Q: What surface of the target does this nanobody cover?

A: A patch made mostly of loops, mixing charged and nonpolar side chains, on a cupin type-2 domain-containing protein from unclassified Nitrospirota.

Q: Here are the sequences, numbered sequentially rather than by an antibody scheme.

Target: MDRFPEFIRDTANAVASRYRSEGVHGYVFDGAKGAQAVLFECHAGGVSKEHVHPFDEYFLVIQGEYTLGIEGREITMKAGQEYHIPPGVPHDGRFIPGTRTINVFGGKRAEREG

Starting nanobody: QVQLVESGGGLVQAGGSLRLSCAASGSISSFLAMGWYRQAPGKQRELVAAITSGGIINYADSVKGRFTLSRDNAKNTVYLQMNSLKPEDTAVYYCNVDDDESYWGQGTQVTVSS

Co-folded model of the target and the binder:
């Protein structure tokens, strides 16, 4: 499938525009202790600027390709591949059009749209 | 825009204490995480302690039990109480705010002599 099911793409789940690139849409689901899962649909290719967060991130590439920059190296990830980013480790990324991912954060990563 | 003002660094004998503070200003109502990272010469910047928007505090294993992070929400300020300091704690300490991007202070030097 090229899109997440409709119940995921409810606008009430949508990541606020300040926390995403144009052409990238995310849908937020809450976990314990402020954790978030965000399901991303990257309709356009793009870049995630280098950043840190003080909680774990685990992510899985569902479709497309994501190249992770971390600890001085690049890791190109395709569908079915996963990665764990420990707290406080700087990382960046780039992705091709049509990329979909599931990212689970051990803390709040984004605000919802209104 | 977020601006960060750090203070409290200095030279201290091993076993001593220092208290760092970081005041954040600007568009700060939506902080997702705030805390401290450090970088020793020739090493990568590493997480020391940070608090998430949900109030969870994460400490690096190397400082747990010796350092205490606290936050004054009214002043948008975080404090790092550093006790039982070791020469290995010598580094530049950077305040960080995680929001739509990672924002960094200028850094404050902590030097622990043996």

How are variants judged?

A: Structures and binding effects alike come from computation, not measurement. Each variant carries substitutions in the nanobody and is compared with the template, the best design so far.

Q: What does S30H do in CDR1?

A: Predicted binding is unchanged, so the template keeps serine. S30 only grazes target Y19 and E111, and histidine finds no steady partner, so little is lost or gained.

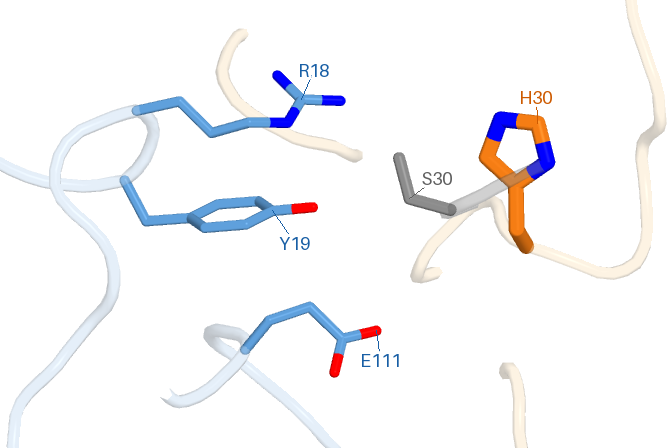
S30H near target R18, Y19 and E111, with the old side chain gray, the new one orange and target residues blue. Dashes in these pictures mark polar contacts in a single prediction; some don't hold up in repeat predictions, and the text doesn't count them.

Q: And S53I, in CDR2?

A: It is expected to hurt and is not kept. Isoleucine rests against target K108, which serine only brushed. Although some contacts form elsewhere, binder L32 loses K108, and binder D99 loses its hydrogen bond and packing with target Y19. Those losses may outweigh the gains.

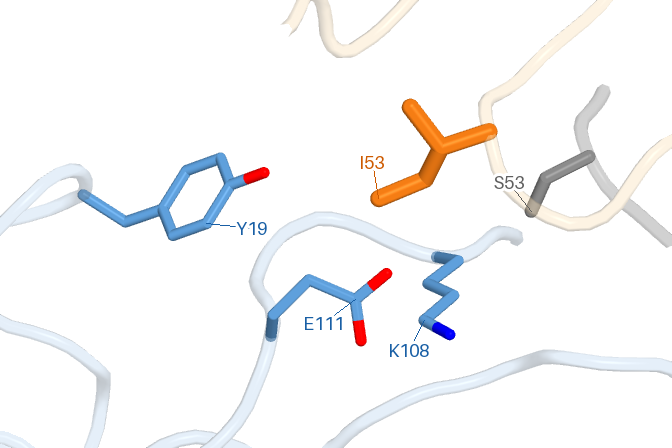
S53I with target Y19, K108 and E111.

Q: What about S102L in CDR3?

A: Predicted binding is sharply reduced, and serine stays. S102 lies against target H51 and hydrogen-bonds to the backbone of V52. Leucine is bulkier and lacks a hydroxyl, either of which could matter, but the variant has no reliable modelled position on the target.

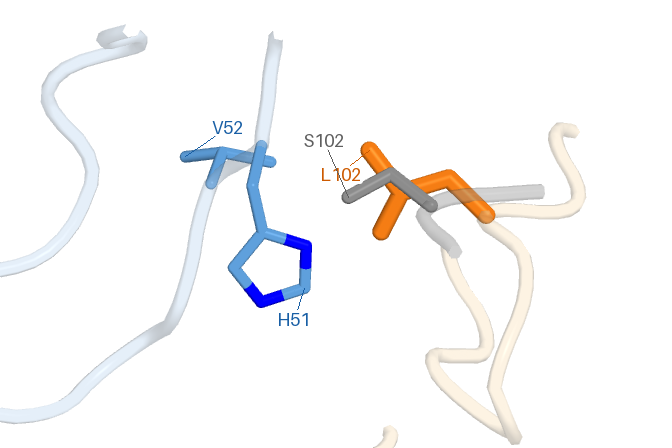
S102L with target H51 and V52.

Q: Back in CDR1, how does S30N fare?

A: It is predicted to be neutral and is not adopted. Like histidine, asparagine makes no lasting contact where serine skims target Y19 and E111.

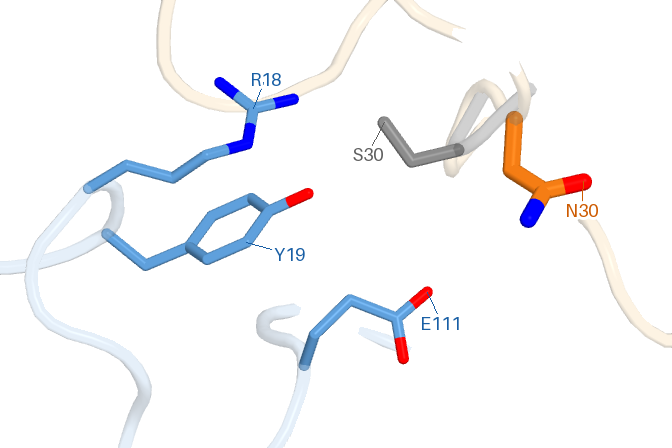
S30N with target R18, Y19 and E111.

Q: What happens with A33Y, T52R, D99V and D100L together, across all three CDRs?

A: This variant is a far poorer predicted binder and is dropped. In the template, A33 touches target P54, T52 grazes P54 and F55, and both aspartates form salt bridges with target R18. Losing those charges is a plausible cause, but the new complex is too uncertain to interpret, and no substitution can be singled out.

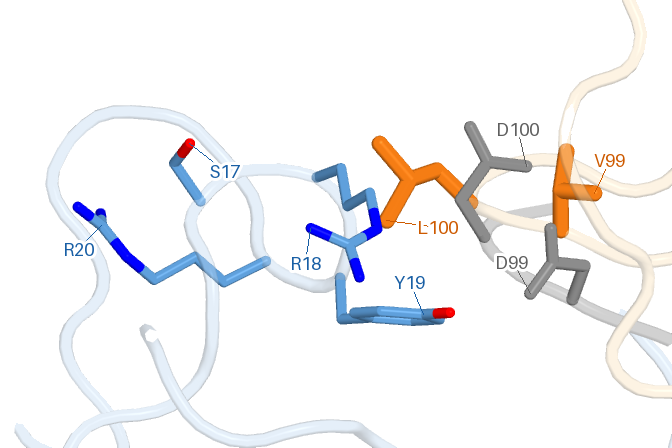
D99V and D100L with target S17, R18, Y19 and R20.

Q: And D99S with E101I, in CDR3?

A: The pair is predicted to be strongly deleterious, so the template stands. The salt bridges from D99 to target R18 and from E101 to target K49 disappear; serine only brushes target Y19, and isoleucine has no steady contact. Binder D100 also loses its salt bridge and S102 its hydrogen bond, suggesting that the whole loop loosens.

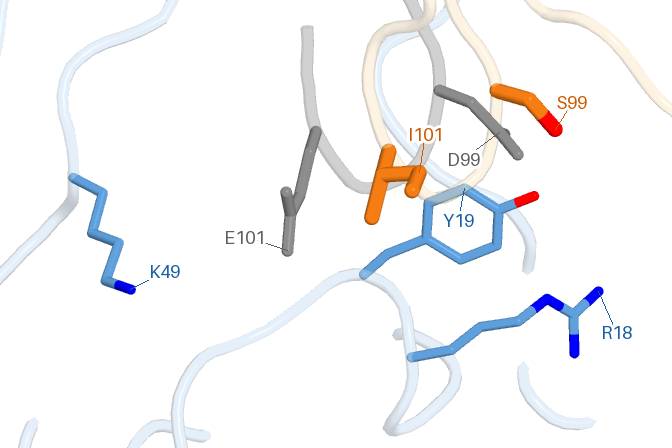
D99S and E101I with target R18, Y19 and K49.

Q: How about T52L in CDR2 with D100Y in CDR3?

A: That is a better predicted binder and becomes the template. Leucine settles against target P54 and F55, which threonine hardly reached. Tyrosine gives up the salt bridge to target R18 but lies against Y19, R20 and R109. The added packing may compensate for that bridge and for the one binder E101 loses, though neither substitution can be credited alone.

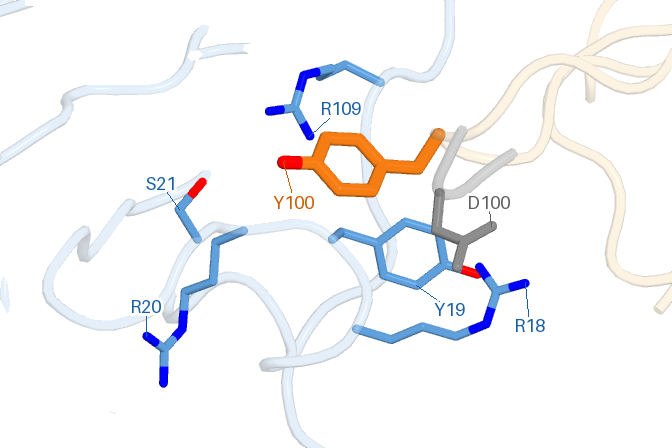
D100Y with target R18, Y19, R20, S21 and R109.

Q: What does D99F do on that template?

A: It is expected to hurt badly, and aspartate stays. The salt bridge to target R18 gives way to a glancing contact with Y19, and binder Y100 loses target R20 and R109. The aspartate may help hold its neighbor in place.

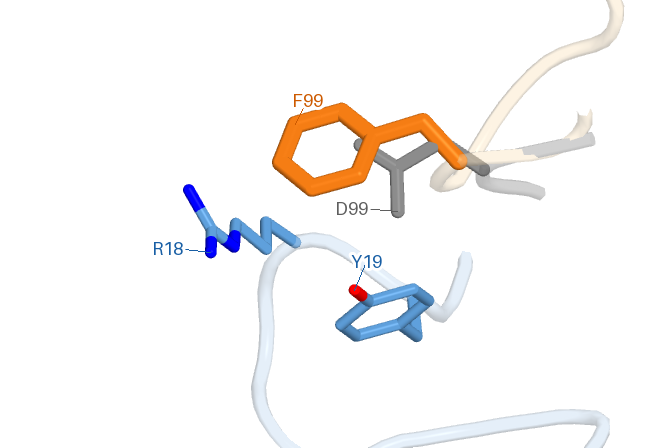
D99F with target R18 and Y19.

Q: And L52P, in CDR2?

A: Predicted binding is reduced, so leucine remains. Proline keeps the contact with target F55 but loses P54. Its shorter reach or constrained backbone could be responsible.

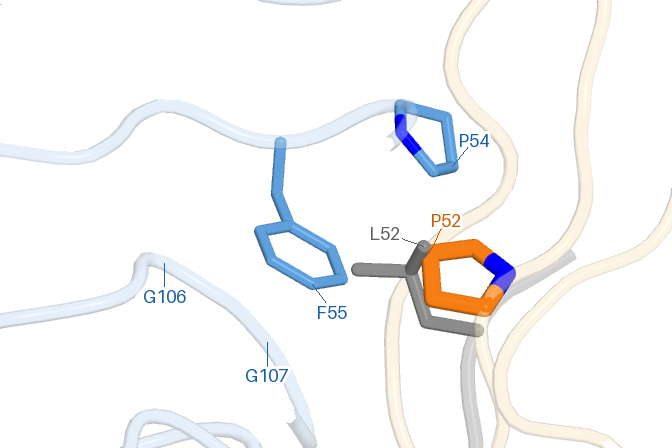
L52P with target P54, F55, G106 and G107.

Q: What comes of D98F in CDR3?

A: It is predicted to be beneficial and joins the template. Aspartate only skims the target stretch from V52 to F55, whereas phenylalanine nestles against H53, P54 and F55. An aromatic side chain probably suits this cluster of rings better than a carboxylate with no salt bridge.

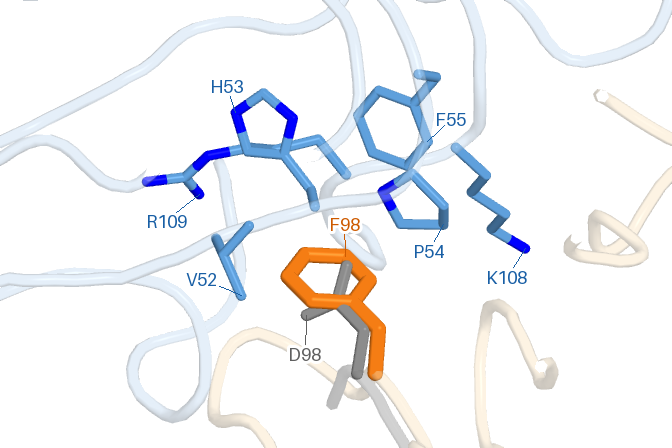
D98F with target V52, H53, P54, F55, K108 and R109.

Q: Suppose A50G, L52T and S53I in CDR2 are combined with E101D in CDR3?

A: Predicted binding is improved, and all four are carried forward. D101 forms salt bridges with target R18 and K49, where glutamate had no steady partner in the template. G50 largely releases target P54, T52 trades P54 for G107 while keeping F55, and I53 meets target K108 as serine did. Binder S30 also gains a hydrogen bond to target E111. The bridges are an appealing explanation, but their effect is not isolated. S53I alone was unfavorable, so it may depend on context or be offset here.

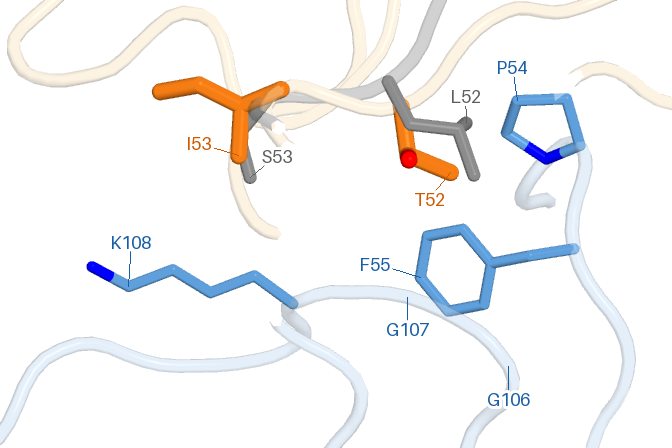
L52T and S53I with target P54, F55, G106, G107 and K108.

Q: What about T52I, I53S, D101R and S102T, in the same two loops?

A: This variant is expected to be a weaker binder and is set aside. Arginine removes the salt bridges of D101 and puts a positive charge near target K49. I52 loses target G107, while S53 still meets K108 and T102 preserves the hydrogen bond to target V52. Charge reversal is the likeliest cause, though the other substitutions may contribute.

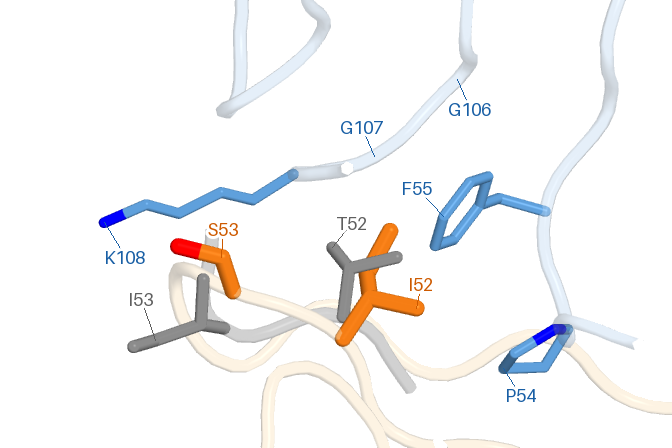
T52I and I53S with target P54, F55, G106, G107 and K108.

Q: How does S30N behave on the present template?

A: Predicted binding is again essentially unchanged, and serine stays. Asparagine exchanges the hydrogen bond to target E111 for one to Y19 while still touching E111, apparently an even trade.

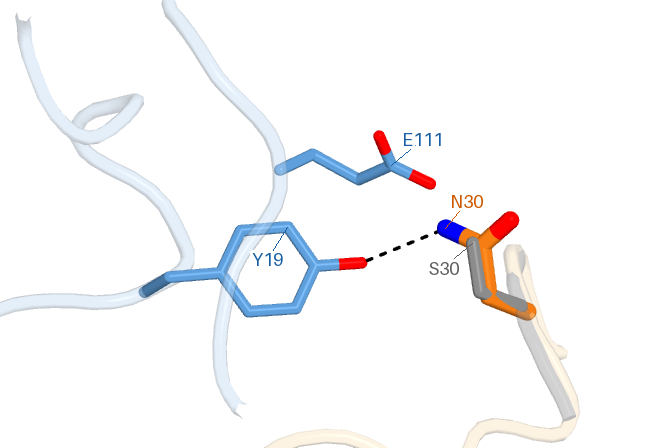
S30N with target Y19 and E111.

Q: And G50D in CDR2 with Y100P in CDR3?

A: Together they are expected to hurt greatly, and neither is kept. Y100 touches target R18, Y19, R20, H51 and R109, and its backbone hydrogen-bonds to H51. Proline has neither the aromatic ring nor a backbone NH, while aspartate adds charge where glycine grazes target P54. Either could be disruptive, but no dependable complex is predicted to show which.

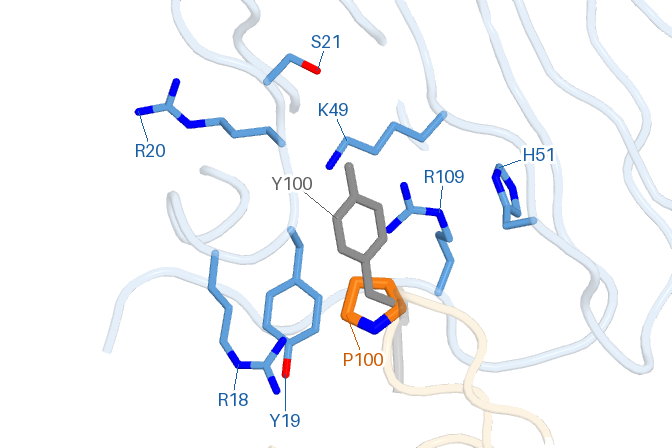
Y100P with target R18, Y19, R20, H51 and R109.

Q: What if F98D and Y100D restore the starting aspartates?

A: The result is a poorer predicted binder, so both rings stay. D98 keeps target H53 but loses F55. D100 regains its salt bridge to target R18 but loses R20, H51 and R109, and binder D101 loses its own bridge to R18. Broad packing seems worth more here than extra negative charge.

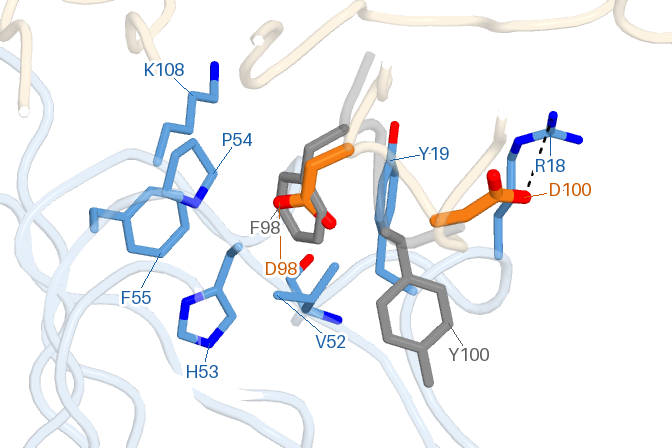
F98D and Y100D with target R18, Y19, H53, P54 and F55.

Q: What about S30G and L32Y in CDR1, with D99E and Y100E in CDR3?

A: The combination is predicted to be deleterious and is not adopted. Y32 adds a contact with target A110, but G30 loses the hydrogen bond to E111. E99 loses the salt bridge and hydrogen bonds that aspartate made at target R18 and Y19, and E100 retains only Y19. Charge alone may not suffice at binder position 99, although the accompanying substitutions blur that inference.

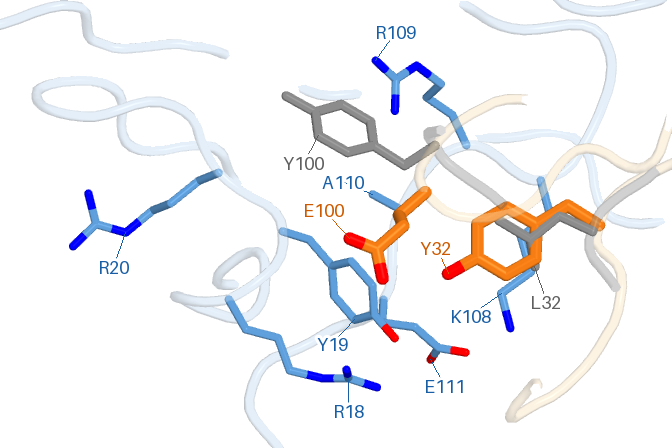
L32Y and Y100E with target R18, Y19, R20, K108, R109, A110 and E111.

Q: Which design is best overall?

A: The one carrying A50G, S53I, D98F, D100Y and E101D, with position 52 back at threonine. It is expected to be a far stronger binder than the starting nanobody, and its interface is modelled with confidence.

Final nanobody: QVQLVESGGGLVQAGGSLRLSCAASGSISSFLAMGWYRQAPGKQRELVAGITIGGIINYADSVKGRFTLSRDNAKNTVYLQMNSLKPEDTAVYYCNVFDYDSYWGQGTQVTVSS

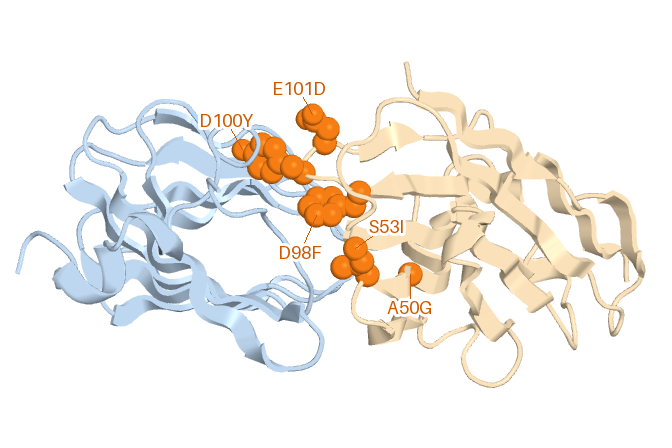
The final complex, with the target pale blue, the binder pale orange and side chains that differ from the start as orange spheres.

Q: So what does this target want from a binder?

A: The predictions favor a CDR3 that alternates aromatic rings with short acids. Binder F98 covers target H53 and F55, and binder Y100 spreads across R18 to R20, H51 and R109. Binder D99 pairs with target R18, and D101 with both R18 and K49. A small hydroxyl-bearing residue at binder position 102 suits the backbone of target V52.

In CDR2, the favored designs put threonine or leucine at position 52 against target F55, while framework Y37, L47 and W104 cover the surface around target V52, P54 and G88. Binder position 30 appears tolerant. The predictions disfavor replacing D99, leucine at 102 and proline at 52. Judging only from combined substitutions, they also argue against proline or an acid at 100, and against a positive charge facing target K49.